# Editing a minibinder against a Salinigranum thioredoxin

This site on the thiol reductase thioredoxin from Salinigranum poses a mixed chemical problem. A tryptophan, a cysteine and a proline offer nonpolar surface, while nearby loops present polar side chains and backbone groups. A binder has to cover the first kind of surface and compensate for any water it strips from the second.

Target sequence: MSVRLKDFYADWCGPCKQQDAILEDIVAEWGDDLELEKVDVDEKQDVANEYQVRSLPTLVVENEEGVVDRFVGVTQREDIEAALSEASA

Starting minibinder, 86 residues: NEERRRRMGMLIVYLVPYNMPEMDAEGTYKQAKFLARQNFGDEELIKLIEKMREEFGDEAFIEPRKYVEENPSEEELEELHKRLFQ

Every structure and outcome here is a computed prediction, and none comes from measurement.

At the start, the binder's second helix supplies most of the interface. Its Lys30, Gln31 and Phe34 gather around target Trp12, while its Leu35, Gln38 and Asn39 follow the target loop around Arg54. Edits always name binder residues, and each variant is made from the current lead and compared with it.

## Variant 1: M23Y/F34P/Q38N

M23Y/F34P/Q38N is predicted to be severely damaging. In the starting design, binder Met23 rests on target Cys13 and Pro15, binder Phe34 lies among target Trp12, Val41 and Leu56, and binder Gln38 hydrogen-bonds to target Asn49 and the Val53 backbone. The variant has no reliable docked arrangement. Proline may disrupt helix 2, although its effect cannot be separated from the others.

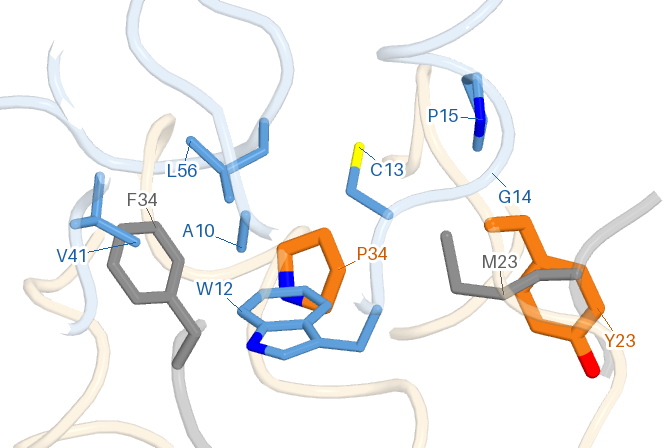
F34P and M23Y laid onto the earlier pose near target Trp12, Cys13 and Pro15, with old side chains gray, new ones orange and target residues blue. Throughout, dashed lines are the polar contacts of just the one model drawn; some don't hold up in repeat predictions, and the text doesn't count them.

## Variant 2: E22P/Q31M/K51E

E22P/Q31M/K51E scores above the starting design and becomes the current lead. Binder Gln31 touches target Trp12 and hydrogen-bonds to the Leu56 backbone; methionine gives up that bond and lies against both Trp12 and Cys13. A flexible nonpolar chain plausibly suits this patch, though no edit is isolated.

In the binder's loop, Pro22 only grazes target Gly14 and Lys17, replacing glutamate's contact with Pro15. Binder position 51, in helix 3, has no lasting target contact either way. Elsewhere, binder Phe85 gains target Gly73, while binder Met23 and Phe34 lose target Pro15 and Val53, respectively.

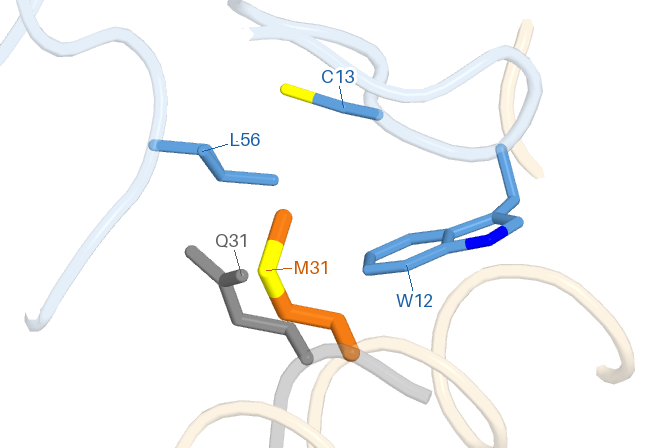
Q31M beside target Trp12, Cys13 and Leu56.

## Variant 3: M31A/F34Y/L35F

The predicted effect of M31A/F34Y/L35F is strongly negative, and no trustworthy complex emerges. All three edits fall in helix 2. Alanine removes most of the side chain covering target Trp12 and Cys13, tyrosine adds a hydroxyl to a ring in largely nonpolar surroundings, and phenylalanine adds bulk beside target Ser55. Any of these could contribute.

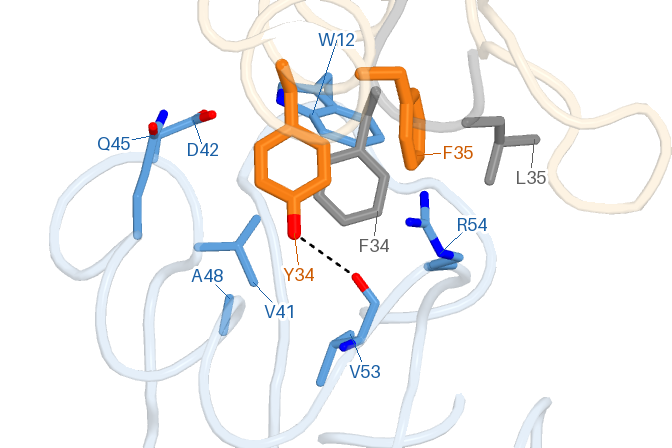
F34Y and L35F with target Trp12, Val41, Val53 and Arg54.

## Variant 4: Y18R/M23A/K30R

Y18R/M23A/K30R scores far below the current lead. There, Tyr18 in binder helix 1 leans on target Pro15 and hydrogen-bonds to the Leu56 backbone, while binder Met23 and Lys30 both touch target Trp12. The variant cannot be placed with confidence. Exchanging a ring for a charge and trimming methionine probably costs nonpolar coverage.

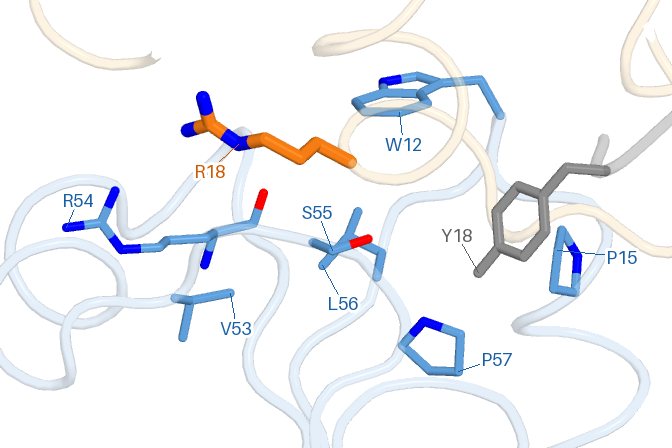
Y18R laid onto the earlier pose near target Pro15 and Leu56.

## Variant 5: M23F/F34Q/N39W

M23F/F34Q/N39W is predicted to be very harmful, leaving the binding mode unresolved. Glutamine replaces the binder ring that meets target Trp12 and Val41, and tryptophan replaces the small helix 2 amide that bonds to the target Arg54 backbone. Phenylalanine may also fit against target Cys13 less readily than flexible methionine does.

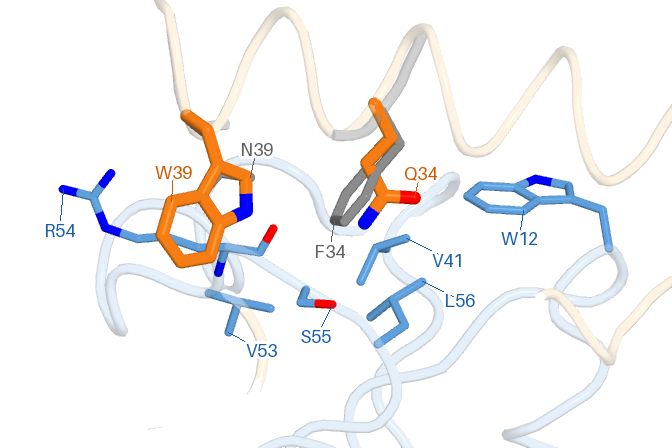
F34Q and N39W laid onto the earlier pose near target Trp12, Val41 and Arg54.

## Variant 6: Y18F/L35Y/N39R

With Y18F/L35Y/N39R, the binder is predicted to bind more weakly. Its Phe18 lacks the hydroxyl for bonding to target Leu56 and no longer stays on Pro15. Binder Tyr35 only brushes target Arg54, where leucine had met Ser55. Binder Arg39 keeps the bond to the target Arg54 backbone but brings two positive charges together.

The pose shifts, and new contacts, including a hydrogen bond from binder Arg37 to target Gln45, apparently fail to compensate. The missing hydroxyl and charge repulsion are both plausible costs.

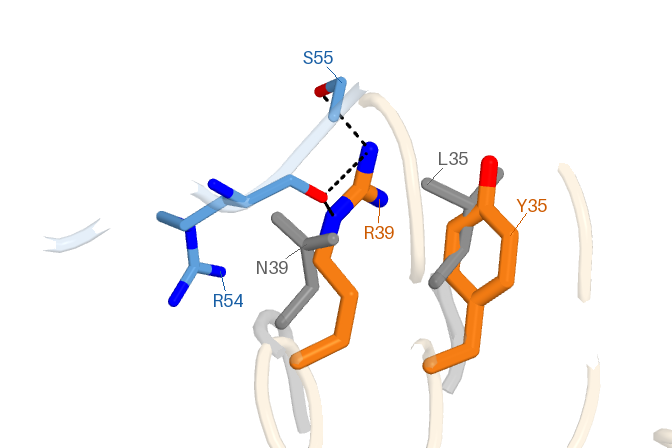
N39R and L35Y beside target Arg54 and Ser55.

## Variant 7: K30L/M31Q/Q38Y

K30L/M31Q/Q38Y has a large negative predicted effect and yields no dependable pose. Two side chains that cover target Trp12 change together, one reverting to its starting glutamine. At binder position 38, a rigid phenol is unlikely to reproduce the amide's hydrogen bonds to target Asn49 and Val53.

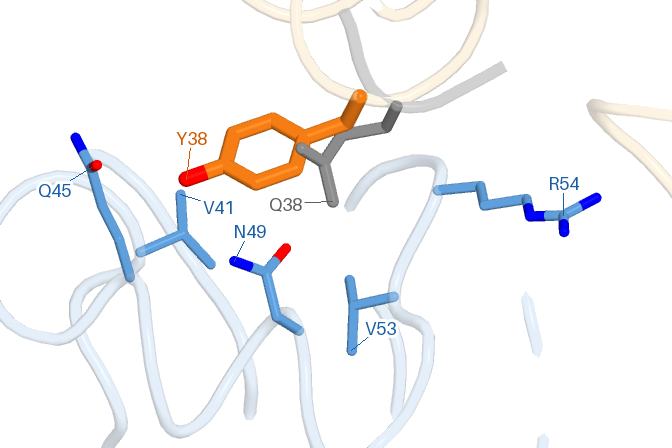
Q38Y with target Gln45, Asn49, Val53 and Arg54.

## Variant 8: F34I/Q38I

F34I/Q38I is predicted to be highly damaging, with no convincing placement on the target. Isoleucine keeps binder position 34 nonpolar but offers target Trp12 no flat ring, and at binder position 38 it removes side-chain hydrogen bonding. Two beta-branched residues may also sit less comfortably in helix 2.

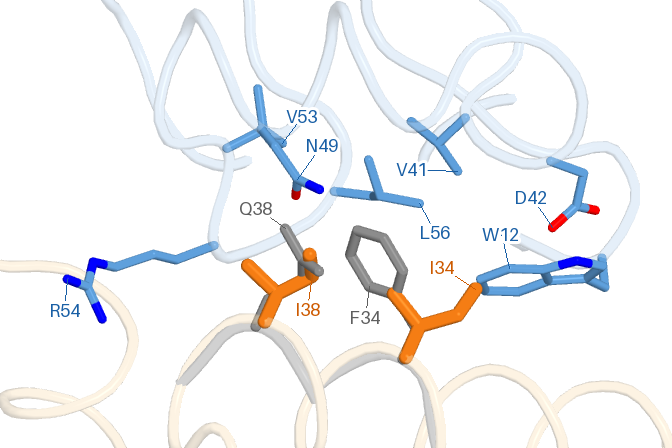
F34I and Q38I laid onto the earlier pose near target Trp12, Val41 and Asn49.

## Variant 9: L35Y/M52L

L35Y/M52L is predicted to be advantageous, and both edits pass into the current lead. Binder Tyr35 retains leucine's contact with target Ser55 and adds a hydrogen bond to the Leu56 backbone. Binder Pro22 settles onto target Gly14, while binder Phe34 loses target Ser55.

The new bond is the likeliest explanation, but binder Leu52 in helix 3, which like its predecessor has no persistent target contact, could act through the fold. The same tyrosine makes no such bond in variant 6, so its value seems to depend on the accompanying residues and pose.

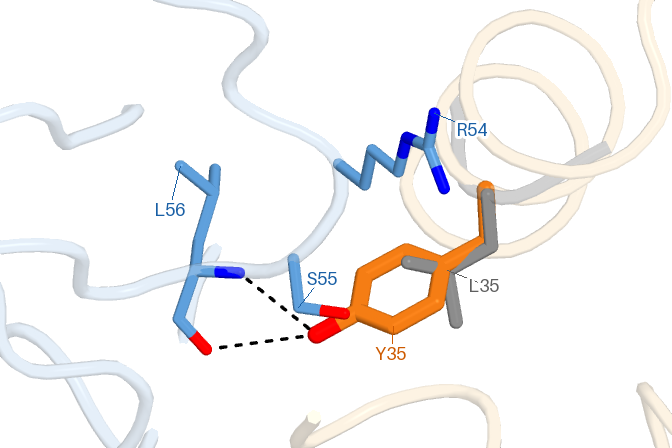
L35Y beside target Arg54, Ser55 and Leu56.

## Variant 10: M23Q/T28S

M23Q/T28S scores far below the new lead. Binder Met23 covers target Trp12, Cys13 and Gly14, whereas the similarly sized but polar glutamine keeps no stable contact. Binder Asn19 also loses its hydrogen bonds to the target Trp12 and Gly14 backbone, and binder Pro22 leaves Gly14. This suggests that methionine anchors the loop, although the helix 2 edit T28S could matter without touching the target.

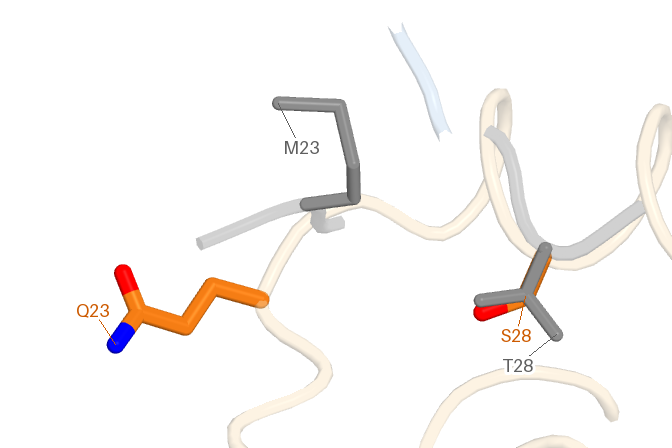
M23Q and T28S, with the old binder laid onto the new pose and no target residue near enough to draw.

## Variant 11: M31F/Y35L/F85D

The predictions make M31F/Y35L/F85D very harmful. Binder Phe31 touches target Trp12 but misses Cys13, and binder Leu35 gives up the bond to target Leu56. In helix 5, aspartate loses phenylalanine's contacts with target Val72 and Gly73, a surface with little to offer a charge. The binder shifts and its Tyr18 disengages, so the cost appears to spread beyond the edited positions.

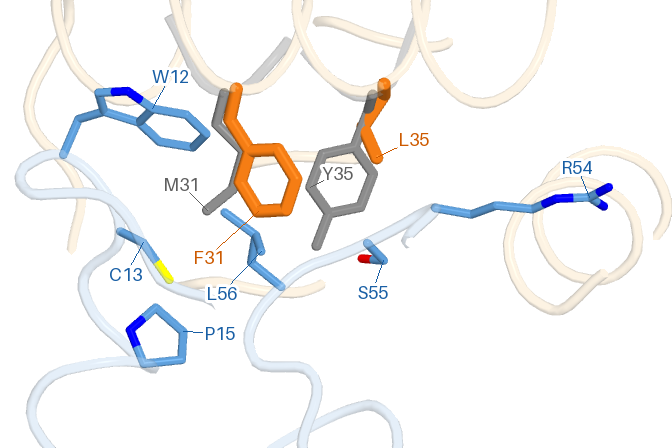
M31F and Y35L with target Trp12, Cys13, Ser55 and Leu56.

## Variant 12: Y35W/Q86R

Y35W/Q86R is predicted to bind more weakly than the current lead. Binder Trp35 still meets target Ser55 but makes no hydrogen bond to Leu56. The binder's terminal residue merely skims target Val72 as either glutamine or arginine. The comparison supports the inference that tyrosine's hydroxyl supplies something aromatic bulk cannot.

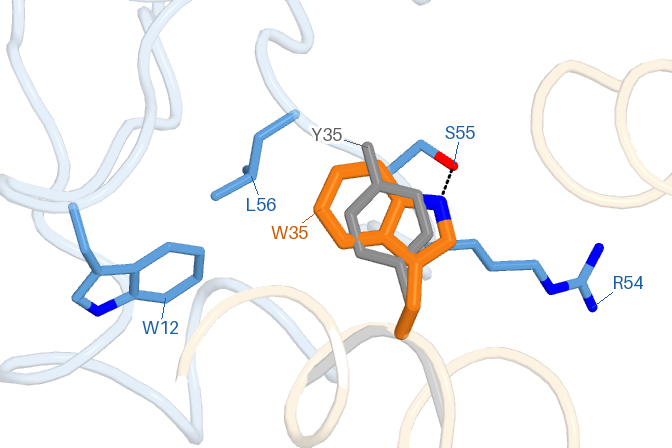
Y35W with target Trp12, Ser55 and Leu56.

## Variant 13: N19P/G27K

For N19P/G27K, the predicted effect is sharply negative. Proline in helix 1 removes asparagine's hydrogen bonds to the target Trp12 and Gly14 backbone. Lysine in helix 2 presses against target Trp12, which glycine hardly reaches, yet the pose moves and binder Tyr18 and Pro22 lose contacts. Lost bonds, helix distortion or crowding could each be responsible.

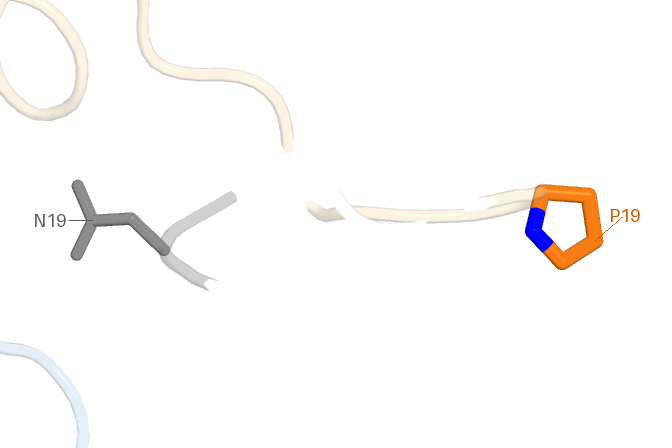
N19P, with the old binder laid onto the new pose and no target residue within drawing range.

## Variant 14: Y18Q/F85H

Y18Q/F85H is predicted to be severely damaging. Binder Gln18 holds neither target Pro15 nor Leu56, and binder His85 leaves target Val72 and Gly73. In the shifted pose, binder Asn19 also loses its bonds to the target backbone. The two original rings probably help position the binder in a way these more polar replacements cannot.

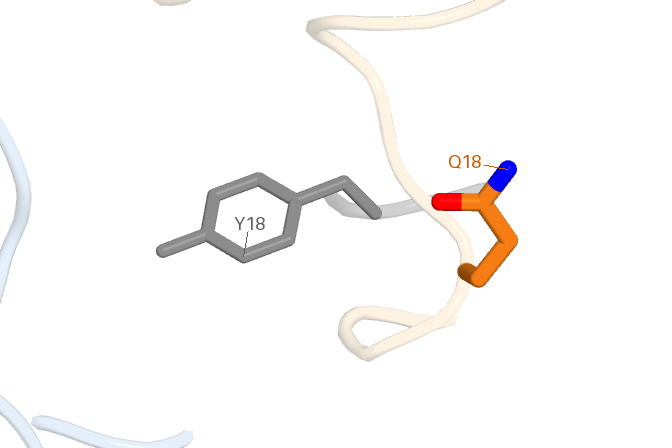
Y18Q, with the old binder laid onto the new pose and no target residue close enough to show.

## Variant 15: F34D/Y35D/N39D

F34D/Y35D/N39D scores far below the current lead and has no credible docking geometry. Helix 2 loses its aromatic contacts with target Trp12 and Ser55, along with side chains that bond to the Leu56 and Arg54 backbone. Although target Arg54 is positive, clustered carboxylates would likely repel one another and be costly to bury.

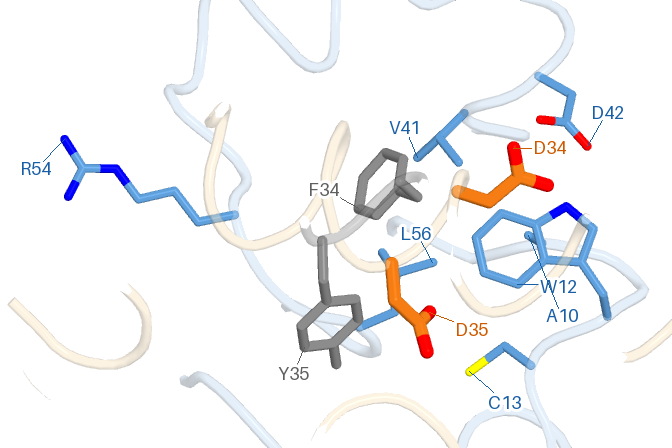
F34D and Y35D laid onto the earlier pose near target Trp12, Val41, Arg54 and Leu56.

## Variant 16: P21N/Y35H/Q38L

P21N/Y35H/Q38L is predicted to be strongly harmful, and its placement is uncertain. Histidine may be too short to reach target Leu56 as tyrosine does, and leucine cannot replace glutamine's bonds to target Asn49 and Val53. Binder Pro21 has no regular target partner, so contacts do not explain any effect of that loop edit.

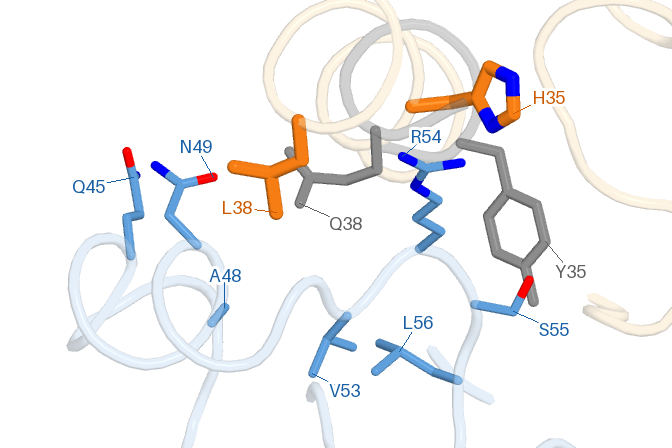
Q38L and Y35H with target Asn49, Val53, Ser55 and Leu56.

## Variant 17: M31F/F34G/Q38Y

M31F/F34G/Q38Y has a heavily negative predicted effect, again without a reliable complex. Glycine removes the ring against target Trp12, Val41 and Leu56 and may loosen helix 2. New rings at binder positions 31 and 38 do not rescue it, and they replace side chains that engage target Cys13 and Asn49, respectively.

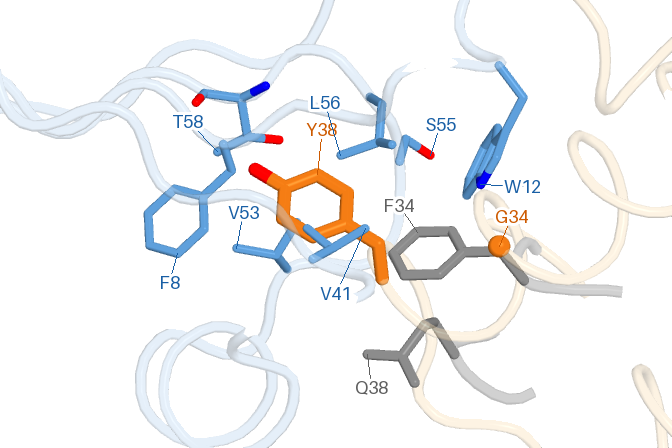
Q38Y and F34G laid onto the earlier pose near target Trp12, Val41, Val53 and Leu56.

## The final design

The best design is variant 9, carrying E22P/Q31M/L35Y/K51E/M52L. It scores far above the start, and its interface is predicted with confidence.

Final sequence: NEERRRRMGMLIVYLVPYNMPPMDAEGTYKMAKFYARQNFGDEELIKLIEELREEFGDEAFIEPRKYVEENPSEEELEELHKRLFQ

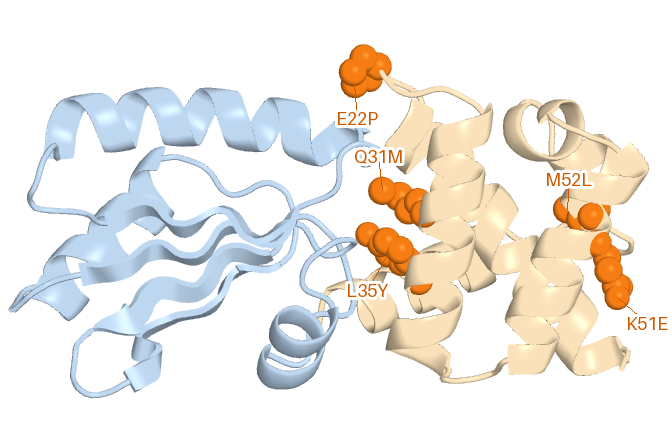
The whole final complex, with the target pale blue, the binder pale orange and side chains that differ from the start as orange spheres.

## What this target wants from a binder

The predictions favor nonpolar cover around target Trp12 and Cys13, supplied by flexible methionines at binder positions 23 and 31 and a phenylalanine at 34, with binder Lys30 alongside. Another nonpolar ring, binder Phe85, covers target Val72 and Gly73.

They also favor hydrogen bonds to the target backbone. Binder Tyr18 and Tyr35 combine ring contacts with bonds to target Leu56. Amides suit binder position 19, facing target Trp12 and Gly14; position 38, bridging the target Val53 backbone and Asn49; and position 39, facing target Arg54.

Because every variant combines edits, these individual preferences remain inferences. The predictions argue against polar or much smaller replacements in the nonpolar patch, proline or glycine substitutions in the contacting helices, clustered acids, a positive charge at binder position 39, and side chains that add bulk while giving up a hydrogen bond to the target backbone.